# Side-chain choices in a minibinder against an HscB homolog

The binder covered a largely helical surface of the co-chaperone protein HscB homolog from an Oceanospirillaceae bacterium. There, a patch of methionine, leucine and phenylalanine lay between an exposed loop and a group of charged side chains.

Target sequence: MQETRQVDLTKDYFSNLGLPCGYQIDLAALADSHRQLQQAHHPDRFAASGEAEQRQAVQTASYLNQAYGVLRSPLKRAIYLLELQGMEPLAPTNTSMPMDFLLQQMQLRERMEELPAAADVEAEIEQLADELLAMHKQLQTDFAAAYEASQLPAAEVVVRKLQFIEKLQQECNDLEGRLLD

Starting binder, 69 residues: GAEERAALLAELYALLQRLFDVSMEFDAMEEAAAASGLDTQEDKDRRRIEQERISKEIRRQIRGVMRRL

Predicted complex (target, then binder):
């Protein structure tokens, strides 16, 4: 019988959670691994242990929550994968974007700003949210393709697009709360 | 001519990129304000209004360049 899986802070999040390193992952396996590791390393299991062991248990539990939070998020997972490749995605030193995306960004912003004056605000918000969700799903596919082809600059551009779309999703949700209250 | 059109396209790209950069700058301000714990609804409204003002001016300039193309 093997003892409880140990967390090694020198390894990446995928290794510590028992997952293959890559963008497309089994989210159920991720959740199961996180649950099992949290049960094994929860600080309550070390209440009778020495002070150093209790501190290690807290550090390990915190690490596992951080790793889970990063890997379960499509955006954070993409950023993390690029960081493992030695990149600094979202660094302010290179923010250039393709023209077609910049035009799309302008059009989306205009739609958001015009929503309060729409004839049917609730319907327009729902349609915009659906479109943003579809764009988010396509961008995940685009990242996976660029990353697997080792086209890392292209993958970084997709990360910036994902970040923008997630911000718009958040703004759409916030606007819904303000206008439909 | 071709050189004039290329200059307009370069100006269009720069304006579109600036519009994107403004959005990212305001996102960073929002994140910092949320982390402070001191951000009021009036503070949020002021930032939203200022972002809208700046963005509308940039979009006006973009439309001006696009009409010349």
């Amino acid at each position: 019988m093997q003892e409880t899986r140990q967390v090694d802070l020198t390894k990446d999040y995928f290794s510590n959670l028992g997952l293959p390193c890559g963008y497309q992952i089994d989210l159920a396996a991720l959740a199961d691994s996180h649950r099992q590791l949290q049960q094994a390393h929860h600080p309550d299991r070390f209440a009778a242990s020495g002070e150093a062991e209790q501190r290690q248990a807290v550090q390990t539990a915190s690490y596992l929550n951080q790793a889970y939070g990063v890997l379960r998020s499509p955006l954070k997972r993409a950023i993390y994968l690029l960081e493992l490749q030695g990149m600094e995605p979202l660094a302010p030193t290179n923010t250039s974007m393709p023209m077609d995306f910049l035009l799309q960004q302008m059009q989306l912003r205009e739609r958001m700003e015009e929503l309060p004056a729409a004839a049917d605000v609730e319907a327009e918000i729902e349609q915009l949210a659906d479109e943003l969700l579809a764009m988010h799903k396509q961008l995940q596919t685009d990242f996976a393709a660029a990353y697997e082809a080792s086209q890392l600059p292209a993958a970084e551009v997709v990360v910036r697009k994902l970040q923008f779309i997630e911000k718009l999703q958040q703004e759409c949700n916030d606007l819904e709360g303000r206008l439909l209250d | 001519g071709a050189e004039e059109r290329a200059a307009l396209l370069a100006e269009l790209y720069a304006l579109l990129q600036r519009l994107f950069d403004v959005s990212m700058e305001f996102d960073a301000m929002e994140e910092a304000a949320a982390a402070s714990g001191l951000d009021t609804q009036e503070d949020k409204d002021r930032r939203r209004i200022e972002q809208e003002r700046i963005s509308k001016e940039i979009r006006r300039q973009i439309r001006g360049v696009m009409r010349r193309l």

From the binder's first helix, Y13, L16 and F20 covered the nonpolar patch around target L102, while Q17 hydrogen-bonded to the loop. From its second helix, R59 and R63 paired with target glutamates. All structures and binding effects described here, however reasonable they look, were computed and not measured. Each variant was built on the running best, initially the starting binder, and compared with it.

## Variant 1: Y13H/L16E

Predicted affinity was far lower for Y13H/L16E. Y13 had hydrogen-bonded to the backbone of target M97 and rested against M99 and L102, while L16 had nestled among target L102, L103 and M106. The variant could not be placed reliably. Burying a carboxylate among nonpolar groups was probably costly, although the shorter histidine may also have lost the tyrosine's hydrogen bond.

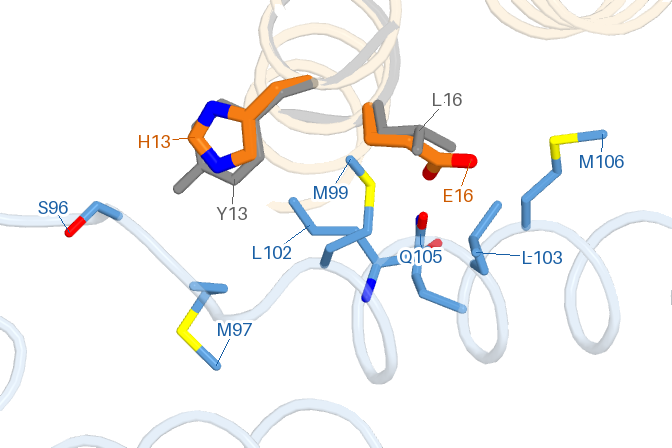
Y13H/L16E overlaid on the earlier pose, with old side chains in gray, new ones in orange and target residues, including M97, L102 and M106, in blue. Each close-up shows one of several predicted models, with close polar atoms joined by dashes; the description keeps to bonds found in a majority of the models.

## Variant 2: F20M/E30G/R59Y/R63E

F20M/E30G/R59Y/R63E was predicted to be strongly deleterious, and no dependable complex emerged. F20 had fitted against target M97, F101, L102, Q105 and F164. R59 had formed salt bridges with target E110 and E113, and R63 with E110, whereas E30 had only grazed target K167. The missing ring, the lost positive charges and a helix-loosening glycine could each have contributed.

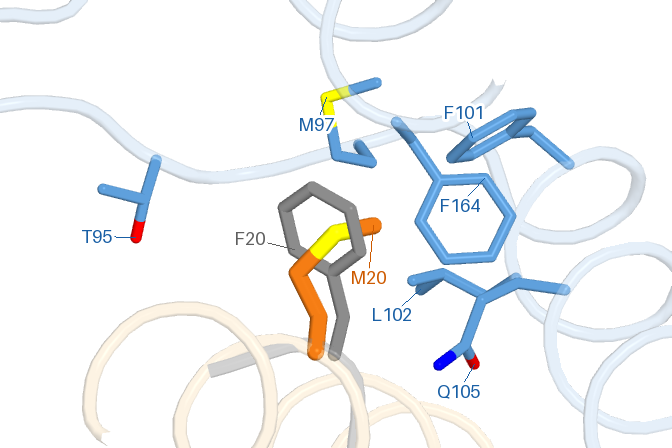
F20M superimposed on the earlier pose, among target M97, F101, L102 and F164.

## Variant 3: L16M/K56Q

With L16M/K56Q, the design was much less likely to bind, by the model, and its position on the target was uncertain. Methionine preserved the nonpolar character of L16 but exchanged a branched side chain for a longer, more flexible one. Because K56 had scarcely reached target E113, a poorer fit against target L102, L103 and M106 was a plausible cause, though the substitutions were not separated.

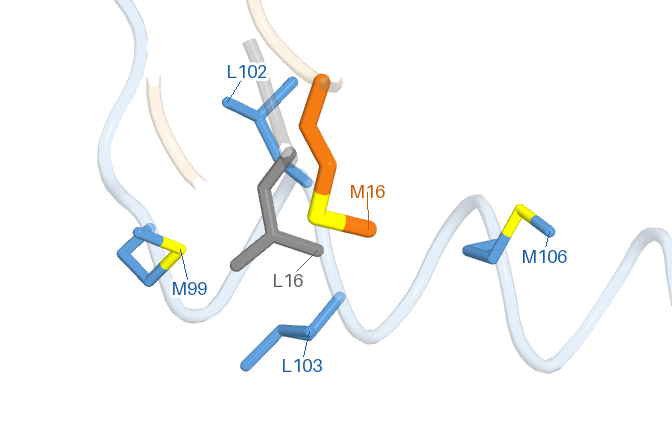
L16M beside target M99, L102, L103 and M106.

## Variant 4: F20L/M24S/S55F/K56S

F20L/M24S/S55F/K56S lowered predicted affinity and left no trustworthy bound structure. Leucine offered less surface than F20 to target F101 and F164, and serine was probably too short to replace M24 against target Q163. S55 and K56 had made only glancing contact with target E113, and their share of the loss was unknown.

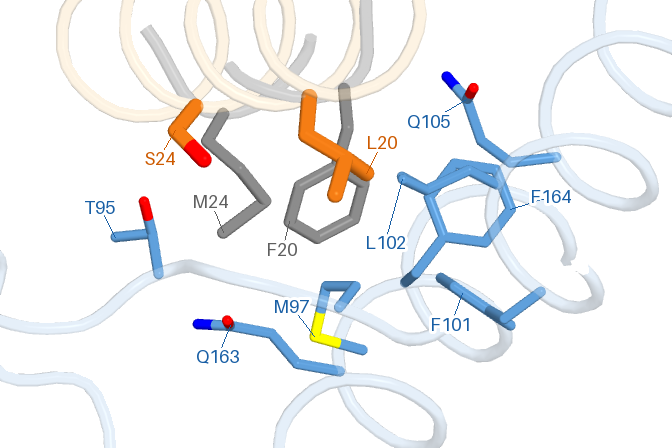
F20L and M24S placed on the earlier pose, near target F101, L102, Q163 and F164.

## Variant 5: L12V/R63E

The pair L12V/R63E was predicted to be deleterious. Valine gave up the marginal contact of L12 with target M99. At binder position 63, a salt bridge with target E110 became a close approach between negative charges. This repulsion seemed the likelier explanation, although valine is also a poorer helix former than leucine.

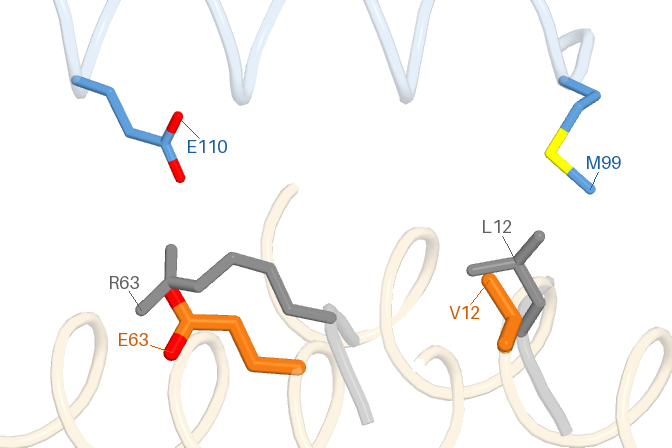
R63E and L12V with target E110 and M99.

## Variant 6: L16P/Q51H

Modelled affinity fell sharply with L16P/Q51H, and no convincing placement was found. Proline lacks the amide hydrogen needed within a helix, so it may have distorted the segment that held L16 against target L102, L103 and M106. Q51, on the second helix, had only brushed target R109.

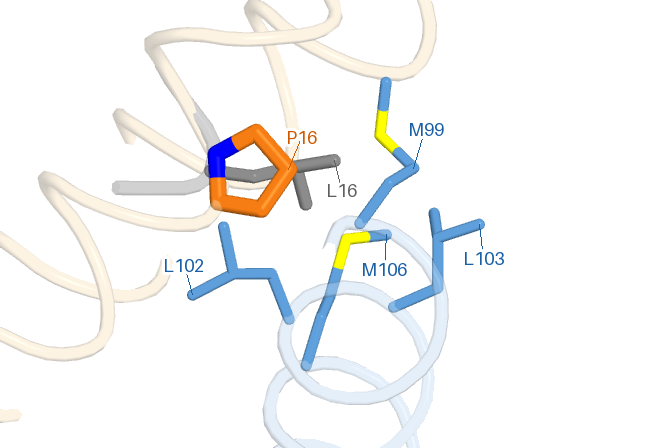
L16P overlaid on the earlier pose, facing target M99, L102, L103 and M106.

## Variant 7: L12I/R59M

Predicted affinity was far higher for L12I/R59M, which became the running best. I12 made no consistent target contact. M59 gave up the arginine's salt bridges but lay along target M106, R109, E110 and E113, plausibly because even charged side chains have nonpolar stems.

Contacts shifted elsewhere too. The L16 backbone gained a hydrogen bond to target Q105, F20 reached target R160, and S23 met target F164. The losses included L19's contact with target M106 and D27's salt bridge with target K167. The benefit may have reflected this broader reseating, and neither substitution could be credited alone.

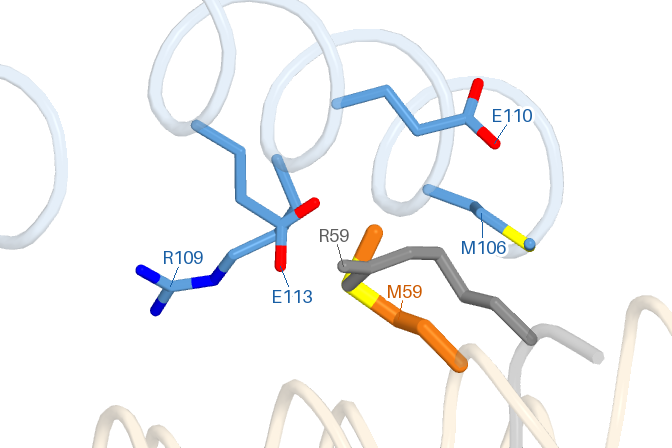
R59M alongside target M106, R109, E110 and E113.

## Variant 8: R48K/K56E

R48K/K56E made binding much less likely, by the model, with no reliable pose. R48 had leaned against target R178 despite their shared charge, as the flat ends of arginines can, and lysine may have been unable to do so. K56 had lain against target E113 in the running best, so a glutamate there probably introduced repulsion.

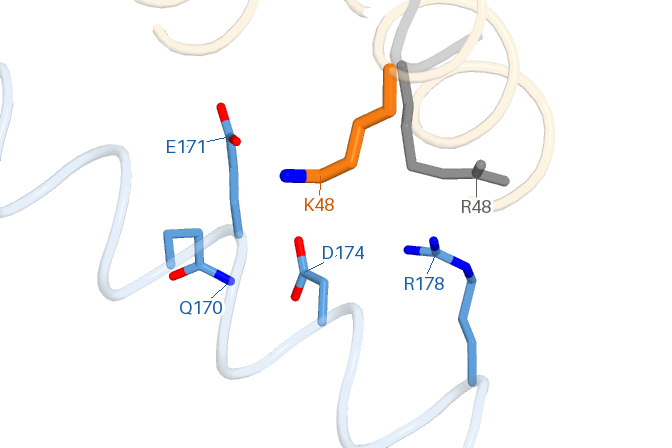
R48K set on the earlier pose, near target E171, D174 and R178.

## Variant 9: F26K

The single substitution F26K was predicted to be highly deleterious. F26 had only skimmed target K167, and K26 made no lasting contact. Nearby, S23 and M24 lost their packing against target F164, while D27 exchanged packing against target K167 for a salt bridge. The direct contacts did not explain so large an effect; the phenylalanine may have supported the binder's own structure.

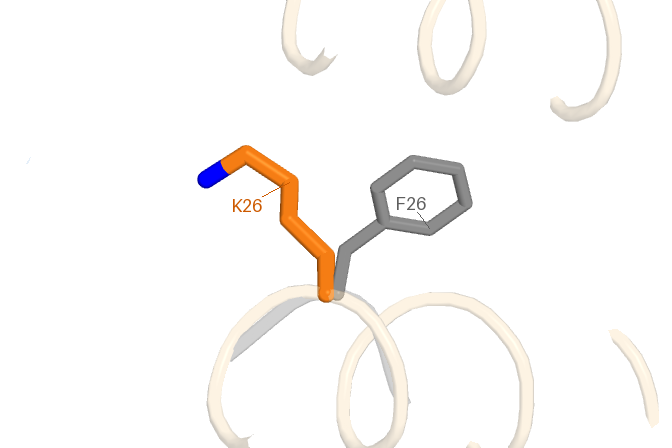
F26K with the old binder overlaid on the new pose and no target residue near enough to draw.

## Variant 10: L16M/M24I/D27E/R63F

Computed affinity was much lower after L16M/M24I/D27E/R63F, and the bound arrangement was unresolved. Besides altering L16 in the nonpolar patch, the variant changed M24 beside target Q163 and F164, lengthened D27 beside target K167, and removed the charge that paired R63 with target E110. L16M again accompanied a large loss, which suggested a preference for leucine's shape without establishing it.

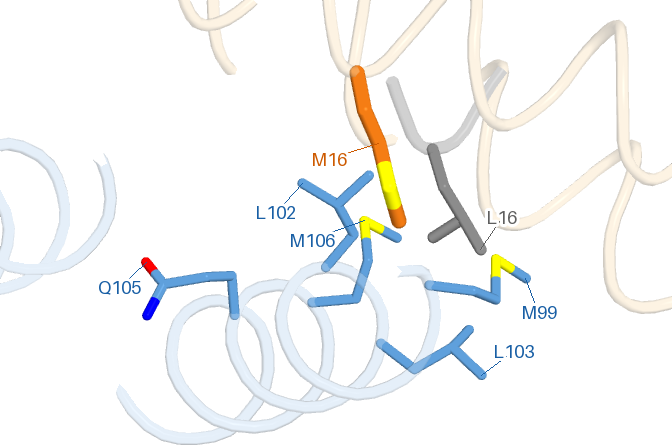
L16M among target M99, L102, L103, Q105 and M106.

## Variant 11: Y13F/F20M/K56I/R63Q

By the model, Y13F/F20M/K56I/R63Q was far less likely to bind, and it had no well-defined pose. Y13F removed the hydroxyl available to the backbone of target M97, and F20M removed the ring beside target F101 and F164. K56I and R63Q stripped positive charge from near target E113 and E110. Any of these changes might have mattered.

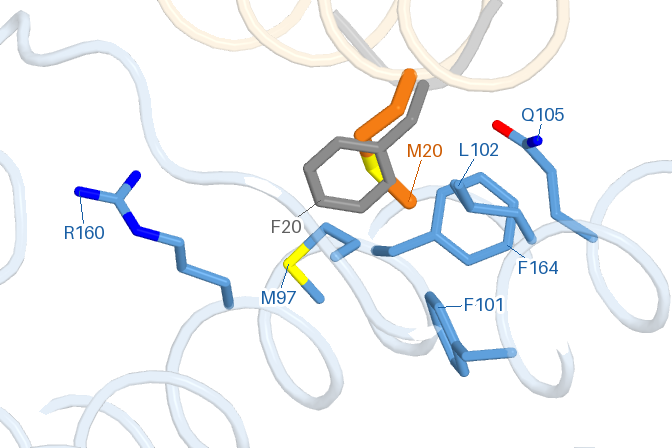
F20M superimposed on the earlier pose, with target M97, F101, R160 and F164.

## Variant 12: Q51E

Q51E was predicted to be beneficial and was carried forward. The glutamine had hydrogen-bonded to target K167 and E171. Glutamate, nearly the same shape, formed salt bridges with target R109 and K167. It also sat close to the negative target E171, but attraction to the basic residues apparently outweighed that repulsion.

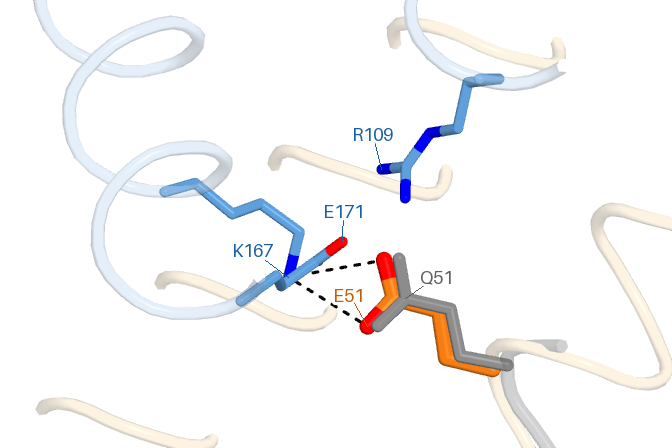
Q51E with target R109, K167 and E171.

## Variant 13: I12L/D27G/K56R/M59R

I12L/D27G/K56R/M59R raised predicted affinity and became the running best. R56 formed a salt bridge with target E113, which lysine had hardly reached. R59 regained its salt bridges with target E110 and E113 while resting against M106 and R109, and binder L19 again met target M106. Binder positions 12 and 27 had little or no target contact before or after.

This variant reversed both substitutions of variant 7, so methionine was not essential at position 59. Arginine may have suited the site better alongside E51, R56 and G27, or the other substitutions may have outweighed a cost of restoring it.

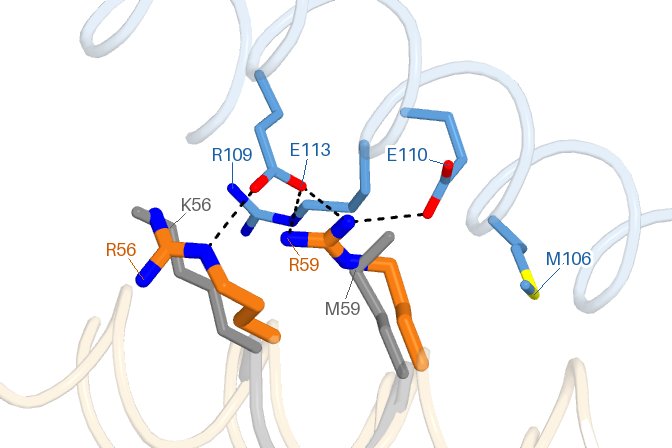
M59R and K56R opposite target M106, R109, E110 and E113.

## Variant 14: I62A

I62A was predicted to be roughly neutral and was not retained. Alanine still touched target M106, which binder R63 now also reached. D21 gained a hydrogen bond to target T95, and E30 a salt bridge with target K167. Either the isoleucine's bulk mattered little or these contacts offset its loss.

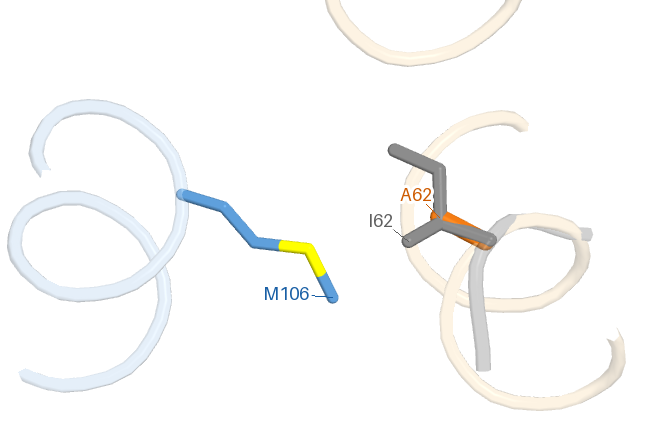
I62A next to target M106.

## Variant 15: S23W

With S23W, predicted affinity dropped steeply. Serine had hydrogen-bonded to target R109 while fitting against F164 and K167. Tryptophan extended to target L168 and E171 but lost that hydrogen bond. In addition, L16 parted from target M99, and F20 lost both its contact with target R160 and its backbone hydrogen bond to target Q105. The bulky ring probably displaced the first helix from a better fit.

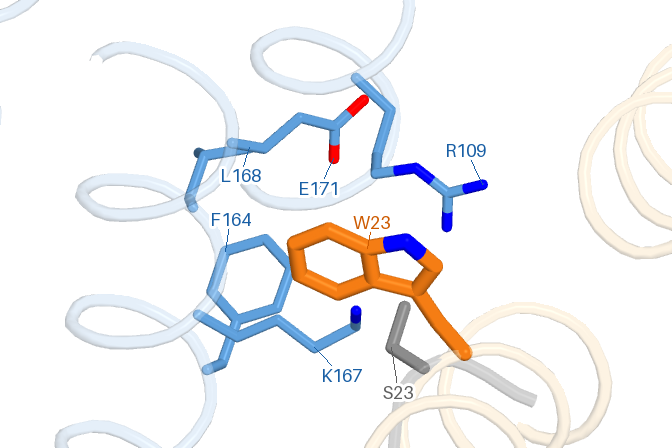
S23W amid target R109, F164, K167, L168 and E171.

## Variant 16: D21N/E30D/S55D/I62A

D21N/E30D/S55D/I62A left predicted affinity essentially unchanged, and the running best was kept. D55 formed a salt bridge with target R109, which serine had only grazed. N21 and D30 remained peripheral, and A62 still met target M106. Binder L12 and M66 gained contacts with target M99 and M106, respectively. The added contacts brought no net benefit, perhaps partly because binder E51 already paired with target R109.

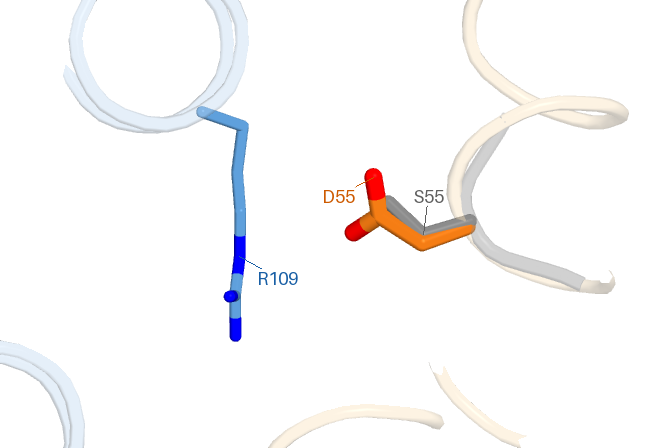
S55D beside target R109.

## What the target asked of a binder

The best design overall was variant 13, whose predicted affinity was far higher than the starting binder's and whose interface was modelled with confidence. Its net substitutions were D27G/Q51E/K56R.

Final sequence: GAEERAALLAELYALLQRLFDVSMEFGAMEEAAAASGLDTQEDKDRRRIEEERISREIRRQIRGVMRRL

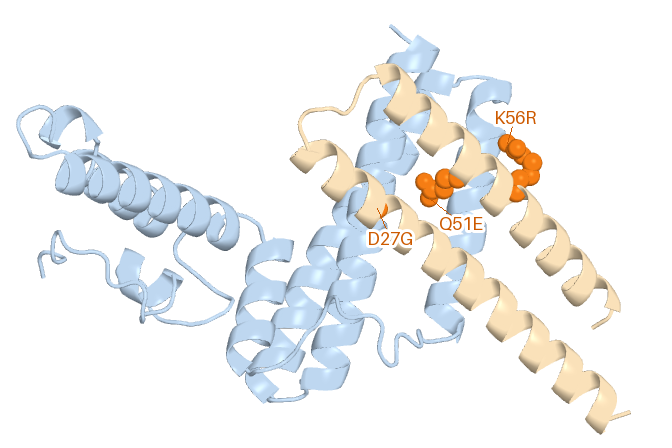
The whole final complex, with the target in pale blue, the binder in pale orange and side chains that differ from the start as orange spheres.

On the binder's first helix, the predictions favored keeping tyrosine at 13, leucine at 16 and phenylalanine at 20 over the target's nonpolar patch, although these were only ever changed in combination with other substitutions. Q17, never varied, hydrogen-bonded to the target's loop, while L19 and M24 extended the packing. Single substitutions supported a small serine over tryptophan at 23, and phenylalanine over lysine at 26.

On the second helix, the predictions favored complementary charge: glutamate at 51 for target R109 and K167, and arginines at 56, 59 and 63 for target E110 and E113. Methionine was also accommodated at 59, and alanine at 62. The changes to avoid, by the model, were charge or proline in the nonpolar patch, methionine in place of L16 or F20, great bulk at 23, and acidic side chains at 56 or 63 facing the target's glutamates.